The target is a protein of the alpha/beta hydrolase family from Methylobacteriaceae, possibly a single domain of a longer chain.

Target sequence: MRHELAGQRARLPPTLILHGASDRIVPISHAHAIERLLREQGTPYEIKIYEGQGHGLTGAAQFDAAARVARFLGQHLQQAPS

Its binding site spans a helix near the C-terminus, a beta strand and neighboring loops. The binder is a nanobody of 121 residues.

Starting sequence: QVQLQESGGGLVQPGGSLRLSCAASGRISSSDSMSWFRQAPGKEREFVAVAIRNLNETFYADSVQGRFTVSRDDAKNTVYLQMNSLKPEDTAVYYCAIFSWRHGVVVLLYWGQGTQVTVSS

This is the structural model for those sequences.
Amino acid sequence: MRHELAGQRARLPPTLILHGASDRIVPISHAHAIERLLREQGTPYEIKIYEGQGHGLTGAAQFDAAARVARFLGQHLQQAPS
Amino acid sequence: QVQLQESGGGLVQPGGSLRLSCAASGRISSSDSMSWFRQAPGKEREFVAVAIRNLNETFYADSVQGRFTVSRDDAKNTVYLQMNSLKPEDTAVYYCAIFSWRHGVVVLLYWGQGTQVTVSS
Repeated sequence: MRHELAGQRARLPPTLILHGASDRIVPISHAHAIERLLREQGTPYEIKIYEGQGHGLTGAAQFDAAARVARFLGQHLQQAPS
Repeated sequence: QVQLQESGGGLVQPGGSLRLSCAASGRISSSDSMSWFRQAPGKEREFVAVAIRNLNETFYADSVQGRFTVSRDDAKNTVYLQMNSLKPEDTAVYYCAIFSWRHGVVVLLYWGQGTQVTVSS
């Protein structure tokens, strides 16, 4: 592992969380549980919660999500996987 | 365990075209997507293009918009990058990568070894 020698176990890879605030299939608490795990491990992450969106993203949120995926991928290839 | 192999790189004059391919070996999920990145000498690796399966959408870096086209052949687990109107600043090693997007979570999973593209007069 290349982020932390003192961390003797594998880290989760960089992660982007994109979640609708009104998702009744996968509750928003799931997104926050993953966020907590990532912070606990010191893993780079980003999170965007879409107000007024459910399990599937639609309209402007869909396009915003695609743009965030593109930016996220570009940012985290600088930190080559271990 | 997935391995990615890029191909199609080479030397081309400004204004020319190249088509890159990236084939994934091993098992990948139907929710996995493939993307292209590049790294020029002495520069940081940068995003080029992505085909996002979950949205059935493509997205491009501003510097390549209108010149590059990403496409995929899901039956072959292969992504392509058609590069037209090439410029010297497109010179780089081009990499493909696989990411997953499930239940709102996007994770970078694998990337390949790279293929060299050189645009020179």

Both chains are numbered sequentially, without an antibody numbering scheme. All structures and binding effects here are computed predictions, and none is an experimental measurement. Each variant is made from, and compared with, the best design so far, called the parent sequence. Mutations are always in the binder.

We begin with V105I in CDR3, where valine only grazes the target's Thr15, Leu16 and Ile34. By the model's reckoning, this variant binds about as well as the parent sequence. Isoleucine reaches the target's Ile17 and Ile34, but the added hydrophobic contact brings no clear benefit here, and the mutation is set aside.

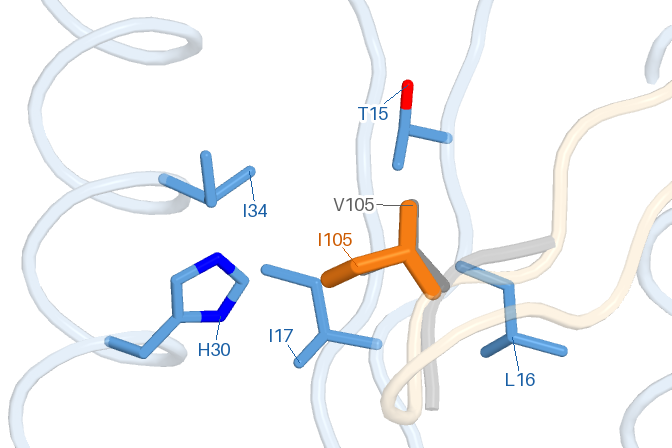
V105I is shown near the target's Thr15, Leu16, Ile17 and Ile34, with the old side chain gray, the new one orange and target residues blue. Only one of the repeated predictions is pictured each time, with dashes for its possible hydrogen bonds; the discussion ignores those that don't recur across predictions.

One variant combines S35I in CDR1 with F99V in CDR3. Ser35 lightly brushes the target's Leu73, while Phe99 rests against Val69 and Leu73 on the helix. The predicted effect of the pair is weaker binding, and it is dropped. The model cannot place this variant reliably. Losing the aromatic ring may be responsible, but the two mutations cannot be separated.

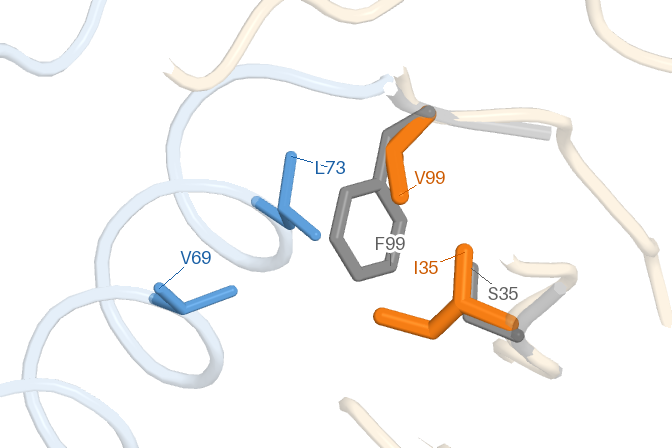
F99V and S35I are shown with the target's Val69 and Leu73.

Consider W101F. This CDR3 tryptophan lies against the target's Leu18, Ala65 and Val69, bridging strand and helix. With W101F present, the binder's predicted hold on the target is essentially unchanged. Phenylalanine retains only Leu18; elsewhere, the binder's Glu57 gains contact with Gln62 and its Val106 loses Phe72. A smaller aromatic ring apparently suffices, but the parent sequence stays.

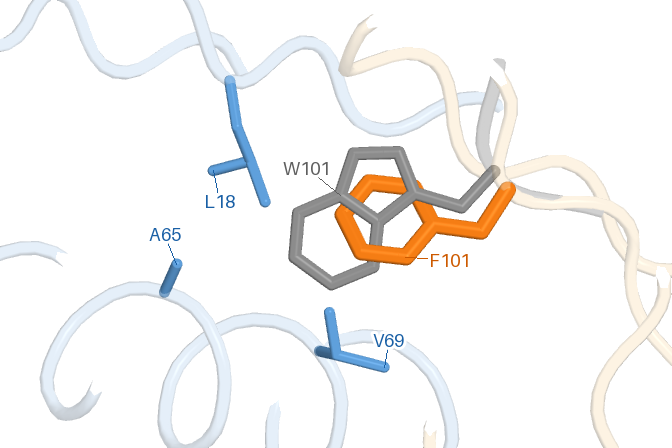
W101F is shown with the target's Leu18, Ala65 and Val69.

F99G removes the side chain that covers the target's Val69 and Leu73. For this variant, predicted affinity falls relative to the parent sequence, and no dependable binding arrangement emerges. Glycine probably leaves the hydrophobic patch uncovered, and may also make the base of CDR3 more flexible. Phe99 is retained.

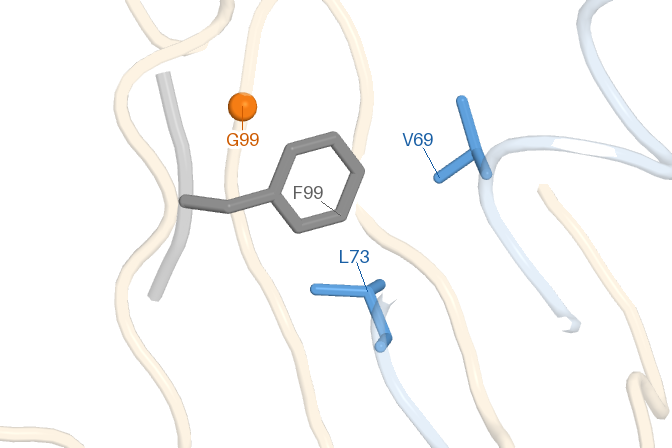
F99G is shown with the target's Val69 and Leu73.

In CDR2, L55R replaces a leucine that touches the target's Gln62 and Ala66. When binding is modelled, the result is parity with the parent sequence. Arginine hydrogen bonds to the backbone of the target's Leu57, and the binder's Glu57 bonds to Gln62. Among other shifts, the binder's Phe59 loses Ala67 and Ala70. Polar gains may simply offset hydrophobic losses, and the mutation is not kept.

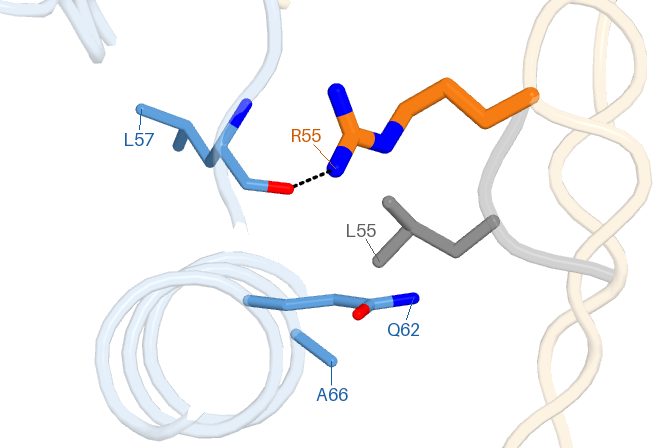
L55R is shown with the target's Leu57, Gln62 and Ala66.

Now take F59Y in CDR2 together with L108P in CDR3. Phe59 sits against the target's Ala67 and Ala70, whereas Leu108 makes only slight contact with Leu73. By the model's reckoning, this variant is a stronger binder than the parent sequence, and both mutations are carried forward. Tyr59 has no consistent contact, but Pro108 nestles against the target's Phe72, Leu73, His76 and Leu77. Proline's compact ring may suit the end of the helix while stiffening CDR3, although neither mutation is tested alone.

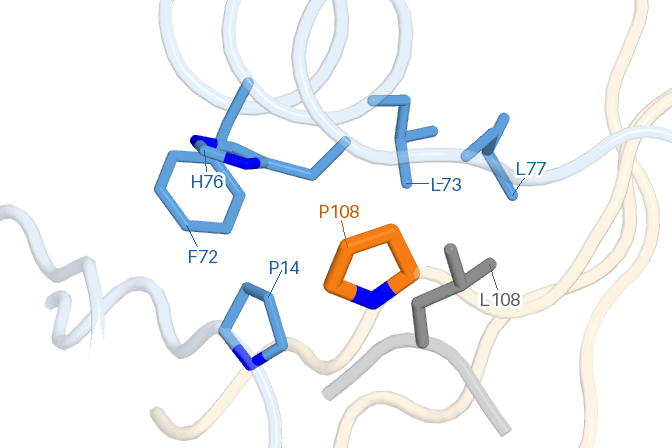
L108P is shown with the target's Phe72, Leu73, His76 and Leu77.

V106I enlarges a CDR3 residue that forms a backbone hydrogen bond with the target's Leu16 and leans on Leu16 and Val69. The predicted effect is that binding gets much weaker, so valine stays. The model finds no trustworthy placement for the binder. With the backbone paired to the target's strand, there may be no room for even one extra carbon.

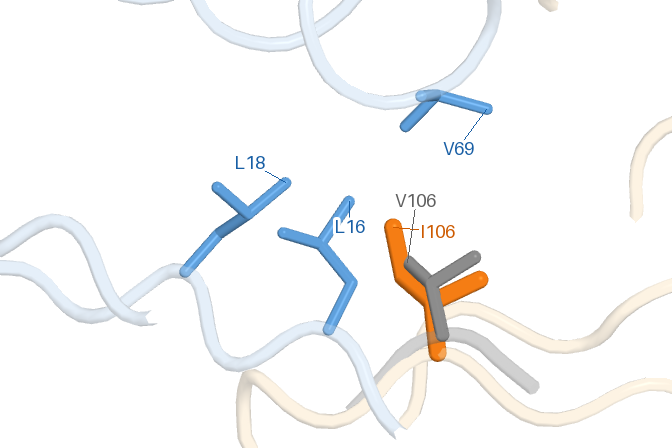
V106I is shown with the target's Leu16, Leu18 and Val69.

F99D puts an acid in place of the ring, which in the current parent sequence contacts the target's Leu73. With aspartate present, the binder's hold is expected to loosen sharply, and the mutation is rejected. The complex cannot be modelled with confidence. Beyond losing the ring, binding would presumably require stripping water from a charge against a nonpolar surface.

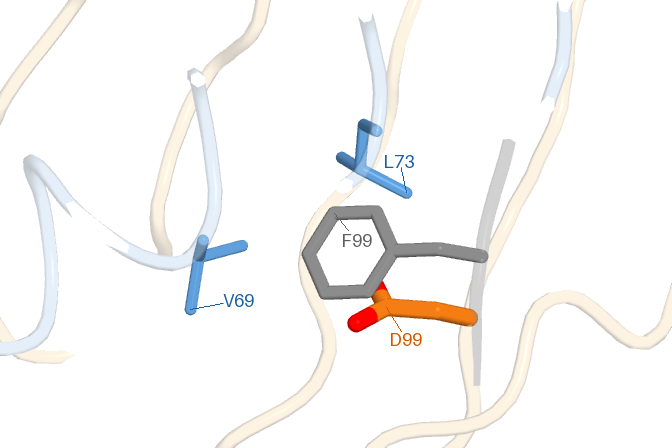
F99D is shown with the target's Val69 and Leu73.

W101L is paired with V105I. Trp101 now contacts the target's Leu18 and Val69, and Val105 still skims Thr15, Leu16 and Ile34. Predicted affinity falls relative to the parent sequence, and the pair is discarded. Ile105 again reaches Ile17 and Ile34, but Leu101 makes no lasting contact, which suggests that the missing aromatic ring is the trouble.

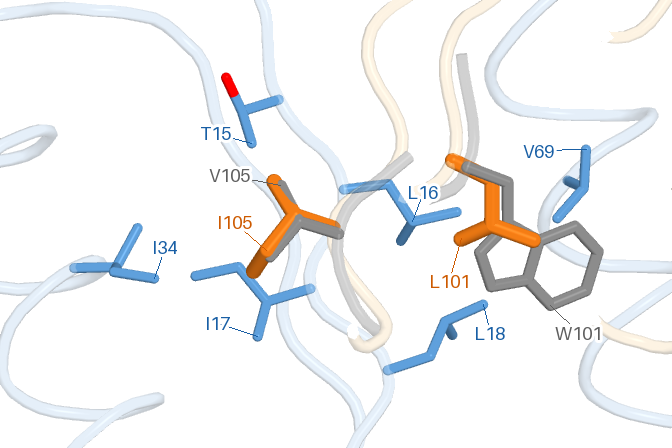
V105I and W101L are shown with the target's Leu16, Ile17, Leu18, Ile34 and Val69.

V105I is then tried alone in the parent sequence carrying Tyr59 and Pro108, with valine again at the fringe of the target's Thr15, Leu16 and Ile34. The computed result is a gain in binding, and Ile105 is kept. This points to W101L as the cause of the preceding loss. Isoleucine meets Ile17 and Ile34 just as it did in the first variant, so contacts do not explain the different outcome; the surrounding sequence appears to matter.

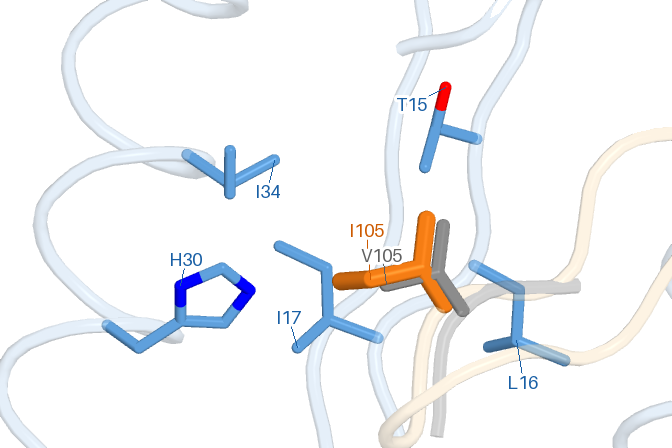
V105I is shown with the target's Thr15, Leu16, Ile17 and Ile34.

Y110L alters a CDR3 tyrosine that has only glancing contact with the target's Leu77 and Gln79. The model reckons this variant a weaker binder than the parent sequence, so tyrosine remains. Leucine finds no regular partner, although the binder's Trp101 picks up Ala65. So little contact is lost that the reason is unclear; tyrosine may help support the loop.

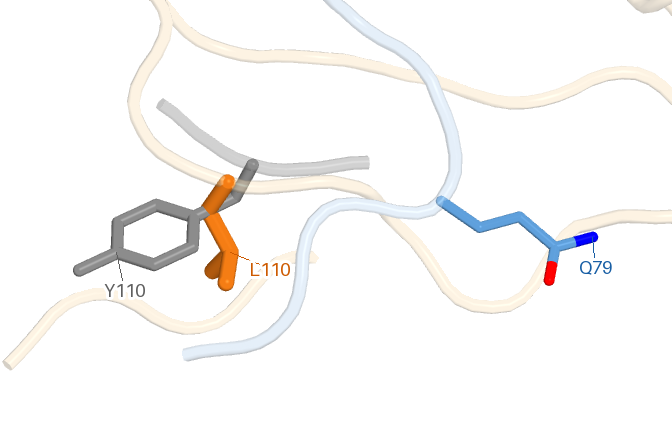
Y110L is shown with the target's Gln79.

I52L exchanges isomers in CDR2, where isoleucine presses against the target's Ala66 and Val69. The expected effect is weaker binding, and the mutation is dropped. Leucine fails to maintain either contact, while the binder's Trp101 again gains Ala65. Since size is unchanged, branching close to the backbone is probably what fits isoleucine to this part of the helix.

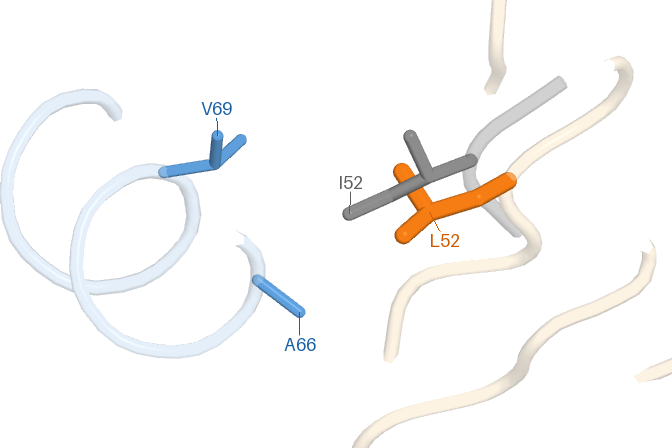
I52L is shown with the target's Ala66 and Val69.

Also in CDR2, E57I replaces a glutamate that scarcely reaches the target's Gln62 and Phe63. With isoleucine present, the binder's predicted hold tightens, and this variant becomes the parent sequence. Ile57 settles against both residues, and the backbone of the binder's Gly112 gains a hydrogen bond to Gln79. A nonpolar side chain plausibly suits the phenylalanine ring better than a carboxylate does.

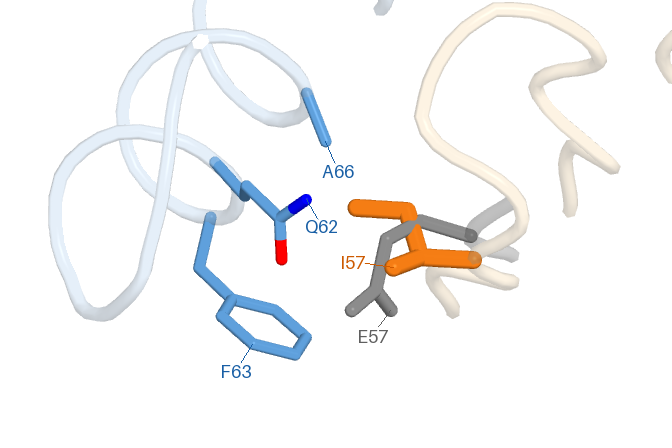
E57I is shown with the target's Gln62, Phe63 and Ala66.

W101I substitutes a branched aliphatic group for the indole lying on the target's Leu18 and Val69. Predicted affinity falls steeply relative to the parent sequence, and tryptophan stays. Ile101 holds no stable contact; the binder's Ile52 picks up Val69, but its Leu55 loses Gln62. Since phenylalanine was tolerated earlier and leucine was not, this position seems to need a broad, flat ring.

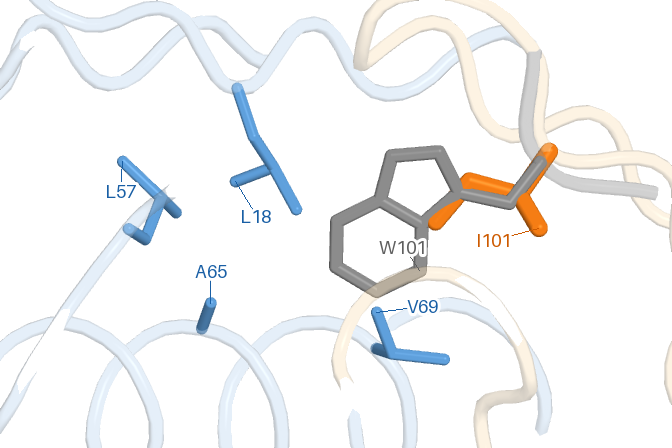
W101I is shown with the target's Leu18, Leu57, Ala65 and Val69.

Another variant joins W101L with P108L. Trp101 touches the target's Leu18 and Val69, and Pro108 touches Phe72, Leu73, His76 and Leu77. Modelled binding shows a loss relative to the parent sequence, and neither mutation is kept. Leu101 again lacks a steady partner, while Leu108 gives up Phe72. Other contacts shift, including a new hydrogen bond from the binder's Arg45 to the backbone of Leu77. W101L could account for the loss by itself, so proline's contribution remains uncertain.

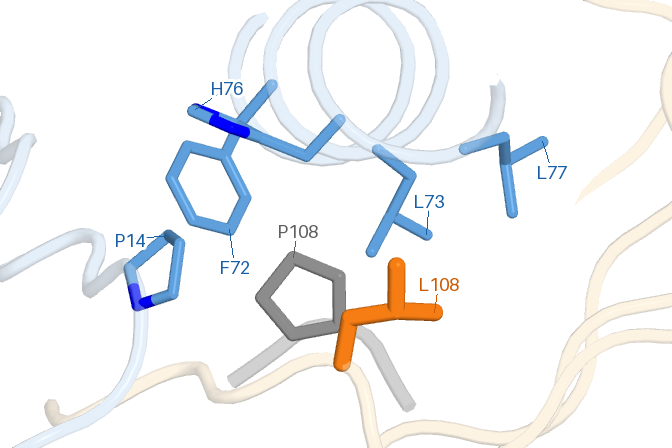
P108L is shown with the target's Phe72, Leu73, His76 and Leu77.

I28T changes a CDR1 residue that has no persistent contact with the target. By the model's reckoning, this variant is a stronger binder than the parent sequence, and it is adopted. Threonine also stays clear of the target, so contacts offer no explanation. An indirect effect on the loop is possible.

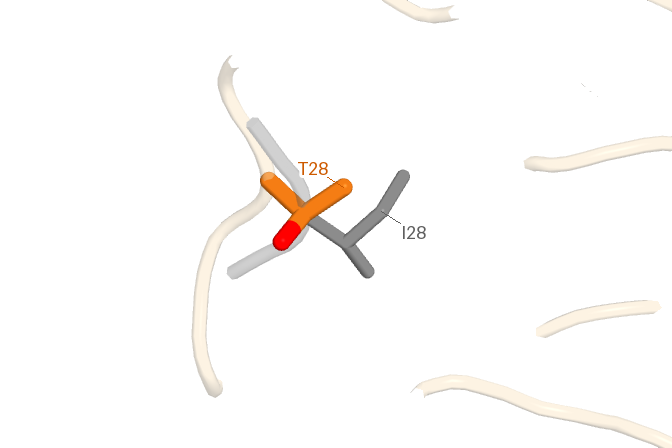
I28T is shown, with no target residue close enough to be drawn.

The best design overall carries I28T, E57I, F59Y, V105I and L108P. It is predicted to bind far better than the starting design, and its interface is modelled with confidence.

Final sequence: QVQLQESGGGLVQPGGSLRLSCAASGRTSSSDSMSWFRQAPGKEREFVAVAIRNLNITYYADSVQGRFTVSRDDAKNTVYLQMNSLKPEDTAVYYCAIFSWRHGIVVPLYWGQGTQVTVSS

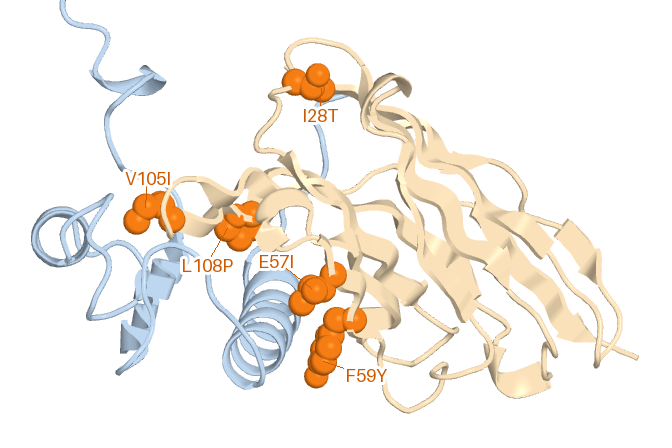
The whole final complex is shown with the target pale blue, the binder pale orange and the side chains that differ from the start as orange spheres.

For this target, the predictions favor a largely hydrophobic interface anchored by backbone hydrogen bonds. The binder's Gly104 and Val106 pair with the target's strand at Leu18 and Leu16, while its Trp111 and Gly112 bond to the tail from Gln78 to Ala80. Framework residues Phe37 and Phe47 help cover the helix.

In CDR3, the model prefers phenylalanine at 99 over the target's Val69 and Leu73, an aromatic ring at 101 against Leu18, and valine at 106. Isoleucine at 105 reaches the target's Ile17 and Ile34 and helps in the background containing Tyr59 and Pro108, a pair whose benefit is only seen jointly. In CDR2, isoleucine is favored at 52 beside the target's Ala66 and at 57 beside Gln62, while 55 accepts leucine or arginine. Tyr110 and Thr28 are also favored, for less evident reasons.

The predictions argue against glycine or aspartate at 99, leucine or isoleucine at 101, extra bulk at 106, and leucine at 52 or 110. Hydrophobicity alone is not enough, since each side chain apparently must also match the shape of its patch.